Scientist: The target is a DUF4157 domain-containing protein from Bacteroidales.

Target sequence: MHIIGNKRIPFRGFQAINLFGIVFARRECLPLSAVTINHEKIHTQQMRELAFFPFYLLYVAEWMFKSIRRRSFRQGYLSISFEREAYANQEDLSYLEKRKRWGFVKYM

Starting binder sequence: QSEEEQYHEGLRRVYEISSGPARFLEKKAKGNPAAESLYRKLKAKLDRFRELVEDPDADPEEVGETLVAMIPYGMATSFEIIKAALQ

The predicted pose of the binder on its target:
Amino acid sequence: MHIIGNKRIPFRGFQAINLFGIVFARRECLPLSAVTINHEKIHTQQMRELAFFPFYLLYVAEWMFKSIRRRSFRQGYLSISFEREAYANQEDLSYLEKRKRWGFVKYM
Amino acid sequence: QSEEEQYHEGLRRVYEISSGPARFLEKKAKGNPAAESLYRKLKAKLDRFRELVEDPDADPEEVGETLVAMIPYGMATSFEIIKAALQ
């Protein structure tokens, strides 16, 4: 996985952003923990399964829907199926070796 | 390799990785005027992004704005393709 340290993106308050499987991390947040790296690897796999652009569409649509239901952008974020899969499995560093295709579906 | 060089290499890889999915959207948009129109906007941003990542004097703000703009156009193109497929 490519992890790029920089001082531009993402906004302060966030450690890293995953753009098409390339992770841009704020310089002050390096090195990223193994758990954080695994979280982003799970997202990169989700992106590949959904051909990248449809992934972003579904991510934002689900985030908006769940933010309305929970009356909170943060609770909406934590409820996104892609994020729930990532958070549930990020501490298992071998998760991607055993992950079945469409693993996020059971977190919908 | 310096941090700045790594940053620019990262941007070049983003272009490379996104170009395949964009070509896939082009193929799926064919015969769908709404999707084709949105694809042309995505393509314009992707082409501009390529120019910017190859230009050592590129304005960093324009690089970021162009990269960010690719996402909503790619999303919108995908939406029109999926909408048509569900009819």

Every structure and binding outcome here comes from prediction, and none has been measured.

Is the E3A/L25F mutant predicted to be better, worse or tied with the starting binder?

Colleague: Worse, so the starting binder remains the baseline. Binder Glu3 forms a salt bridge with target Arg27 and lies against Gly5 and Asn6, whereas alanine only touches Arg27. Phe25, also in the binder's first helix, meets target Phe53 as leucine does. Elsewhere, binder Arg13 loses its hydrogen bond to target His2, and binder Pro21 leaves target Phe52. The missing salt bridge may matter, but the two mutations can't be separated.

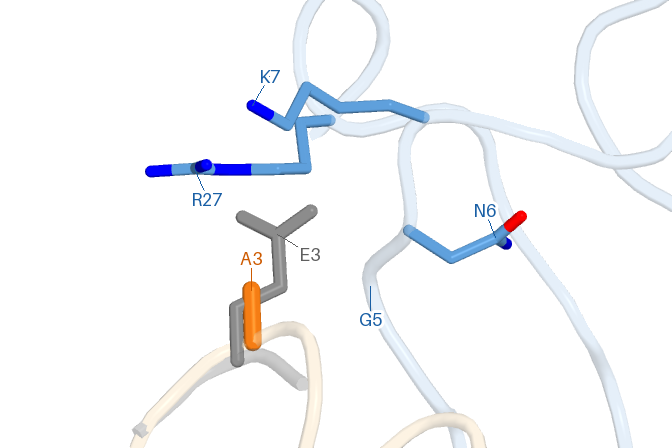
E3A near target Gly5, Asn6, Lys7 and Arg27, with the old side chain in gray, the new one in orange and target residues in blue. Only one of the repeated predictions is pictured each time, with dashes for its possible hydrogen bonds; a bond that most other predictions lack is treated as absent in the text.

Scientist: What's the predicted binding outcome of F79I?

Colleague: A large reduction. Phe79, in the binder's third helix, rests on target Leu57, and with isoleucine the complex can't be modelled with confidence. Perhaps a shorter, branched side chain can't replace the ring's broad surface.

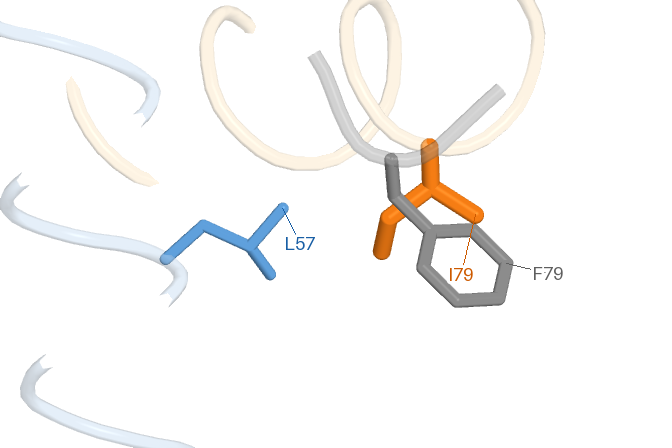
F79I beside target Leu57.

Scientist: Is Y7R expected to sacrifice binding strength?

Colleague: Yes, a great deal. Tyr7, in the binder's first helix, lies against target Asn6, Arg8 and Phe24, and the mutant has no reliable predicted placement. Arginine removes the ring and would bring a positive charge near Arg8, both plausible costs.

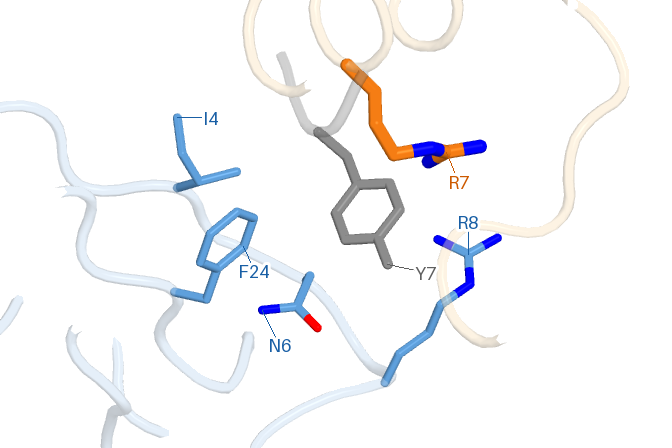
Y7R laid onto the baseline's pose, with target Ile4, Asn6, Arg8 and Phe24.

Scientist: Would E4Q be a predicted gain or loss for binding?

Colleague: A loss. Glu4, near the binder's N-terminus, forms a salt bridge with target Arg8. Glutamine is similar in size but neutral, and it makes no lasting contact, which suggests the charge matters.

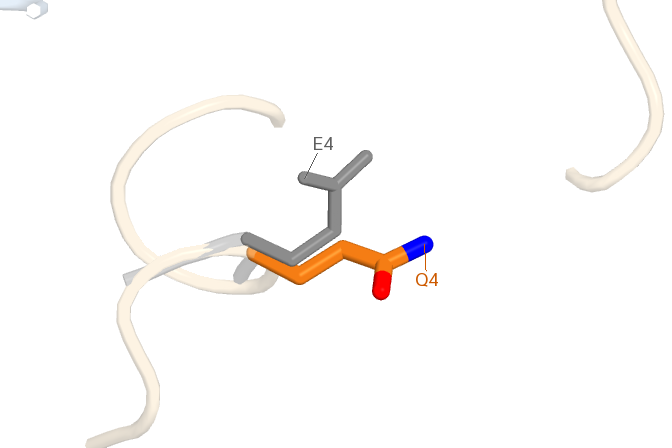
E4Q with the old binder laid onto the new pose, and no target residue near enough to draw.

Scientist: How would you label Y7W/A22I from the predictions: better, worse or a tie?

Colleague: Worse. Binder Trp7 keeps tyrosine's partners and adds target Ile9, while first-helix Ile22 settles against target Phe53, which alanine only grazes. Binder Pro60 also reaches target Arg8. However, binder Leu42 comes away from target Phe53, and binder Ser78 from target Pro54. The added bulk may shift the fit, though either mutation could be responsible.

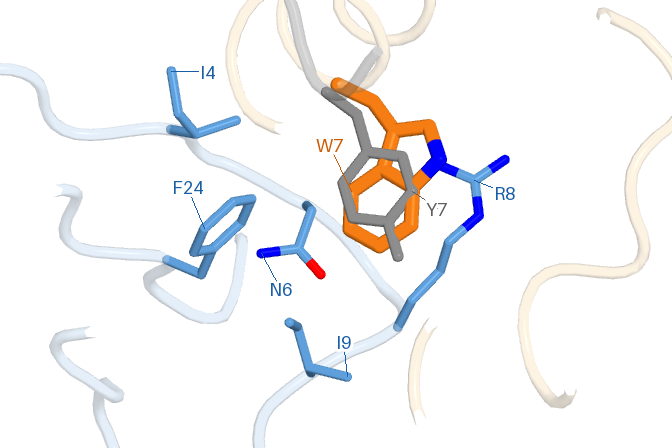
Y7W among target Ile4, Asn6, Arg8, Ile9 and Phe24.

Scientist: What outcome is predicted for M75L?

Colleague: A large reduction in binding. Met75, in the binder's third helix, nestles against Tyr56, Leu57 and Val60 on a target helix. Leucine leaves the binder's placement uncertain. It is hydrophobic too, so methionine's length and flexibility may be what suits this patch.

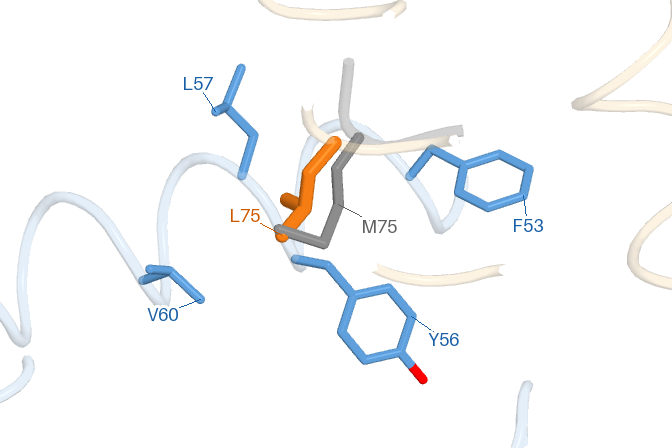
M75L with target Phe53, Tyr56, Leu57 and Val60.

Scientist: Does E3N/I82T give up any predicted binding strength?

Colleague: Yes, a lot. Binder Asn3 still touches target Arg27, but without the salt bridge or the contacts with Gly5 and Asn6. In the third helix, Ile82 just brushes target Leu57, and threonine has no stable contact. Binder Ser78 and Phe79 also lose target Pro54 and Leu57, respectively. Both ends of the interface suffer, so neither mutation can take the blame alone.

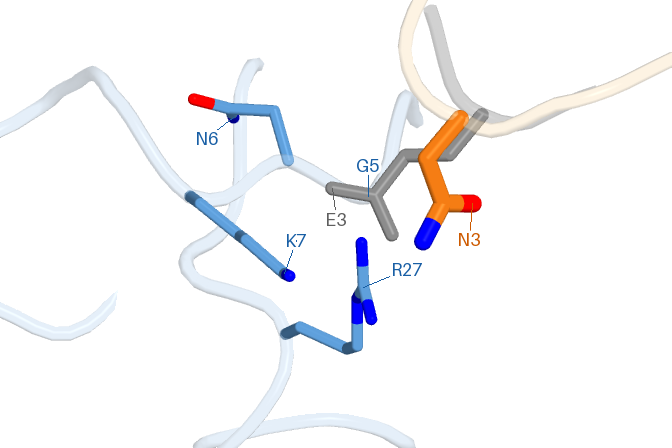
E3N near target Gly5, Asn6, Lys7 and Arg27.

Scientist: Is F79L expected to be a gain or a loss?

Colleague: A loss in predicted binding, though milder than with isoleucine. Binder Leu79 only skims target Leu57. Both aliphatic replacements fall short, which suggests this position needs the reach or flat face of phenylalanine.

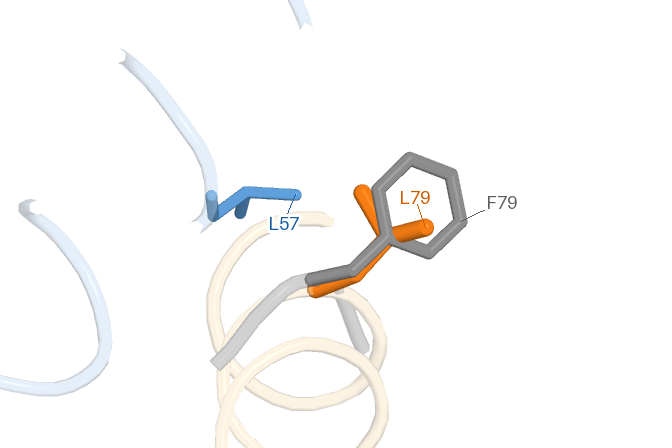
F79L beside target Leu57.

Scientist: Better, worse or tied: where do the predictions put R13I?

Colleague: Far worse. Arg13, in the binder's first helix, lies against target His2 and Ile22 and hydrogen-bonds to His2. Isoleucine keeps that packing but can't form the bond, and binder Ile17 loses target Phe20. Hydrophobic contact alone seems insufficient here.

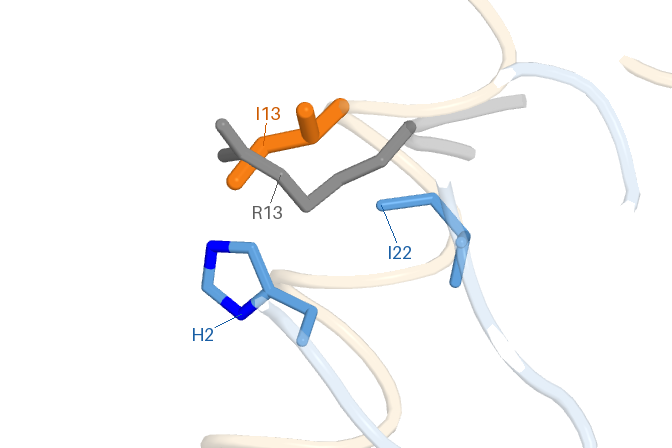
R13I with target His2 and Ile22.

Scientist: What happens to predicted binding with S18T?

Colleague: It drops sharply. Serine and threonine at this first-helix position both touch target Phe20, so the contacts don't explain it. The extra methyl group might crowd the site, but that's a guess.

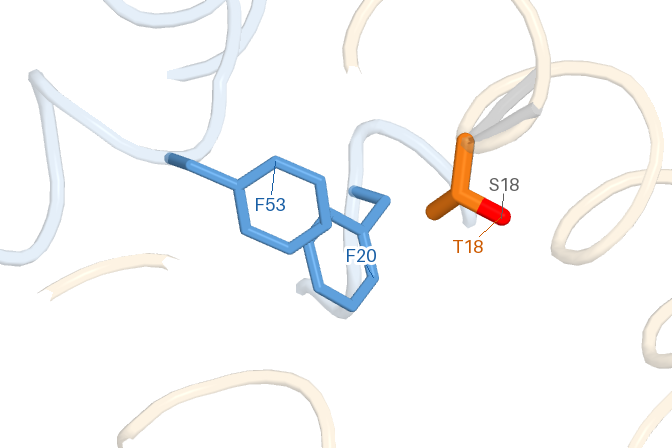
S18T with target Phe20 and Phe53.

Scientist: Would E3N/R13Y cost binding strength in the predictions?

Colleague: Yes, heavily, and no dependable arrangement of the complex emerges. The mutant replaces binder Glu3, which pairs with target Arg27, and binder Arg13, which bonds to target His2. Losing those polar links is a plausible cause, but each mutation's share is unknown.

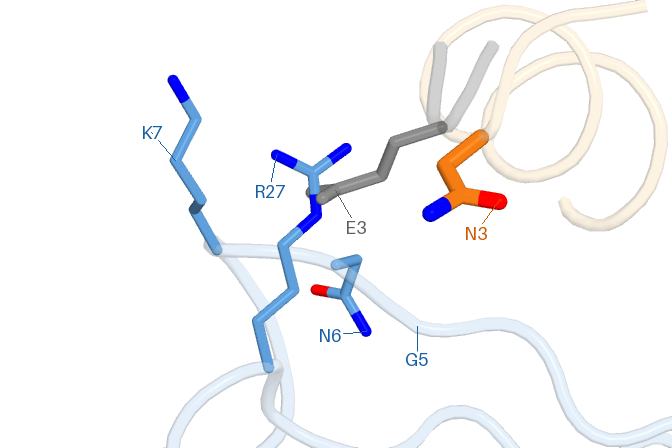
E3N shown with target Gly5, Asn6, Lys7 and Arg27.

Scientist: Is L25Q/L42Y a gain or a loss for modelled binding?

Colleague: A large loss, with the binder's position left in doubt. Leu25 in its first helix and Leu42 in its second both press on target Phe53. Glutamine adds polarity and tyrosine adds bulk, and either could disturb that hydrophobic cluster.

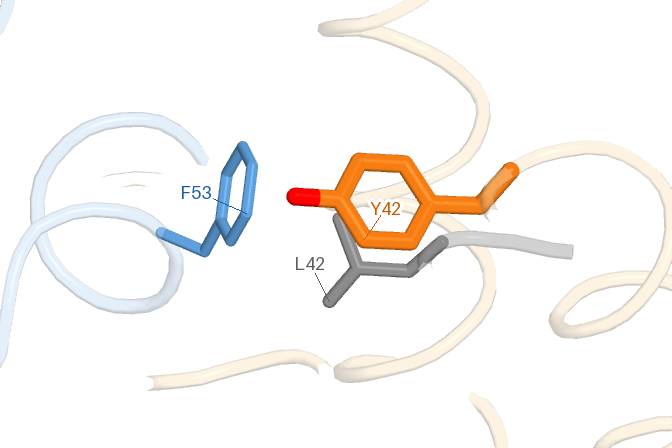
L42Y beside target Phe53.

Scientist: Do the predictions mark E4V as better, worse or a tie?

Colleague: Worse. Binder Val4 can't form the salt bridge to target Arg8 and finds no other steady partner. Polar and hydrophobic neutral replacements both do worse, pointing again to the negative charge.

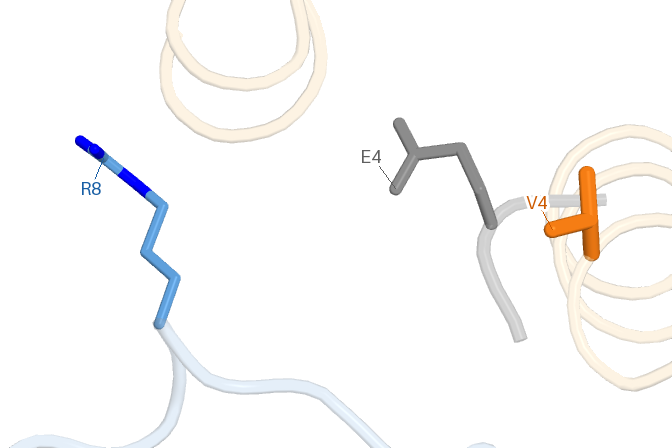
E4V with target Arg8.

Scientist: What's the expected binding outcome of M70I?

Colleague: An improvement, and this mutant becomes the baseline. Met70, in the binder's third helix, hardly reaches target Phe53, while isoleucine sits against it. The stiffer, branched side chain probably gives the ring firmer support.

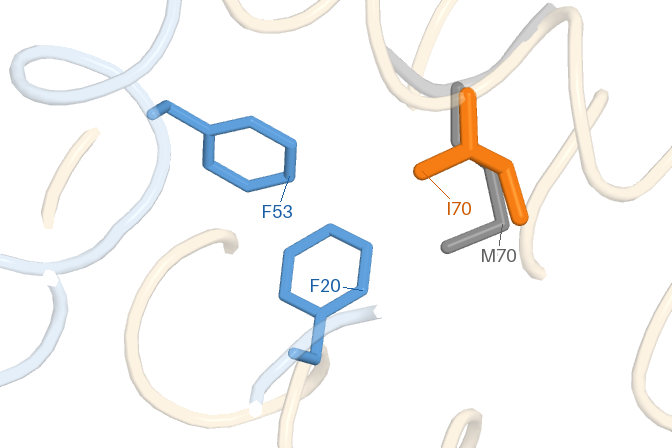
M70I with target Phe20 and Phe53.

Scientist: On that baseline, does G64V sacrifice predicted strength?

Colleague: No, predicted strength improves, and Val64 is carried forward alongside Ile70. Glycine at this third-helix position has no consistent target contact. Valine reaches Ile9 in a target loop, and binder Pro60 now meets target Arg8. The new side chain seems to cover hydrophobic surface that glycine leaves unused.

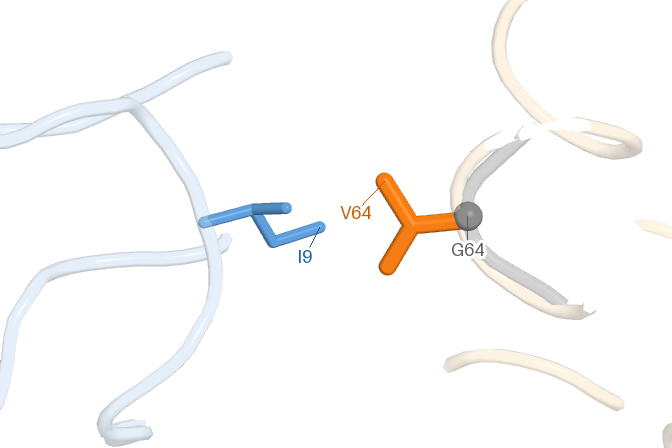
G64V beside target Ile9.

Scientist: Would adding Q6R/P21S be a gain or a loss in the predictions?

Colleague: A gain, so both first-helix mutations join the baseline. Arg6, like glutamine, scarcely touches target Ile4. Ser21 keeps proline's contacts with target Phe52 and Phe53 and adds hydrogen bonds to the backbone of Ala51 and Phe53. Nearby, binder Ser18 gains target Phe53, binder Phe24 gains target Ala51, and binder Leu25 gains target Pro54. Serine can donate hydrogen bonds where proline cannot, which could help, but neither mutation appears alone, so the credit stays with the pair.

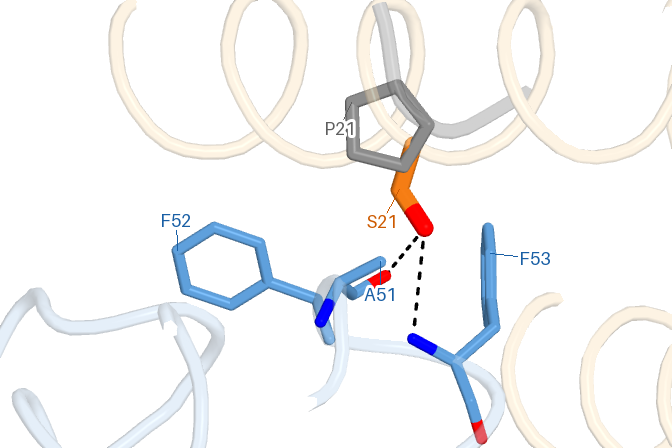
P21S with target Ala51, Phe52 and Phe53.

Scientist: Is I71R modelled as better, worse or tied?

Colleague: About tied, so the baseline keeps isoleucine. Ile71, in the binder's third helix, contacts target Phe20 and Tyr56. Arginine retains both and adds Leu19, with no clear predicted benefit. Its long hydrocarbon stem may stand in for isoleucine.

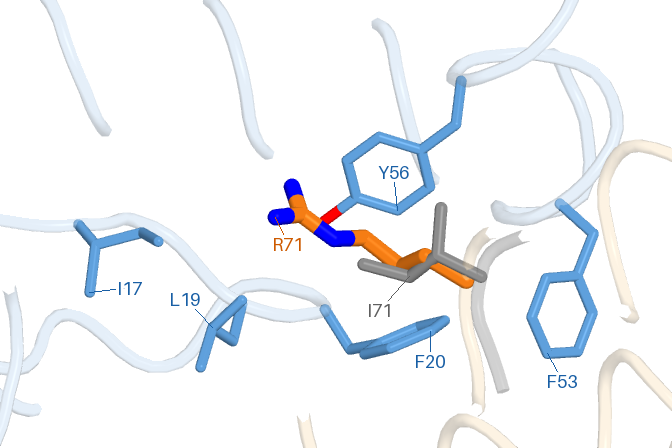
I71R among target Ile17, Leu19, Phe20, Phe53 and Tyr56.

Scientist: What do the predictions give for L42V?

Colleague: A reduction in binding, so leucine stays. Binder Val42 still touches target Phe53, but binder Ser18 loses its contact with that ring. The shorter side chain may hold Phe53 less snugly.

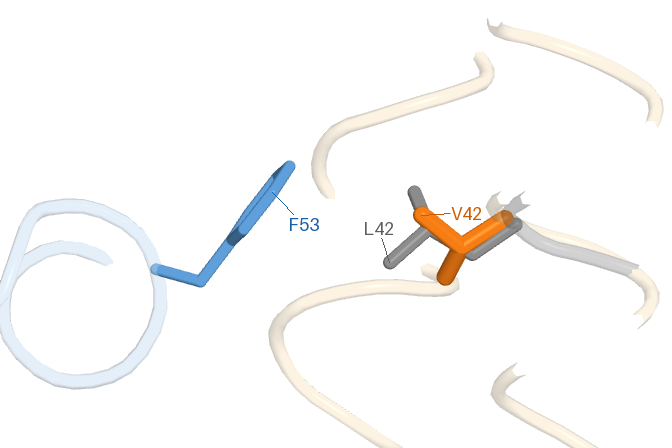
L42V beside target Phe53.

Scientist: Which design comes out best, and what does this target want from a binder?

Colleague: The best carries Q6R/P21S/G64V/M70I. It is predicted to bind far better than the starting binder, with a confidently modelled interface.

Final binder sequence: QSEEERYHEGLRRVYEISSGSARFLEKKAKGNPAAESLYRKLKAKLDRFRELVEDPDADPEEVVETLVAIIPYGMATSFEIIKAALQ

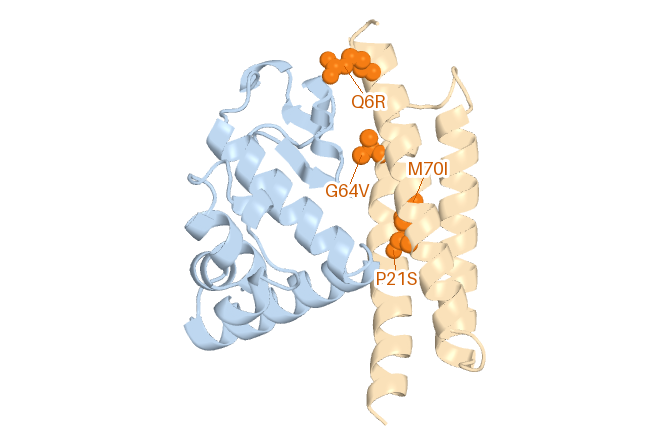
The final complex, with the target in pale blue, the binder in pale orange and the side chains that differ from the start as orange spheres.

Colleague: The predictions favor a closely fitted hydrophobic surface from the binder's first and third helices, backed by specific polar contacts. Around target Phe53, they favor aliphatic side chains at binder Leu25, Leu42 and Ile70, with small serines at 18 and 21, the latter bonding to the target backbone. Ser21's benefit is seen only together with Arg6.

Along the target helix bearing Leu57, they favor flexible Met75 and aromatic Phe79 on the binder, while position 71 accepts isoleucine or arginine. Binder Val64 covers target Ile9, and binder Tyr7 supplies a ring beside target Arg8 and Phe24. Binder Leu11, Val14, Ile17 and Leu67 add hydrophobic contacts, though no mutant tests them.

For polar contacts, the predictions favor a negative charge at binder position 4 for target Arg8, and Arg13 for its hydrogen bond to target His2. Binder Glu3 probably belongs opposite target Arg27, although it never changes alone.

They argue against neutralizing those glutamates, putting arginine at 7 or isoleucine at 13, shortening Leu42, or replacing Phe79 with a smaller aliphatic residue. Even conservative swaps such as S18T and M75L carry large predicted costs, so shape appears to matter here as well as chemical class.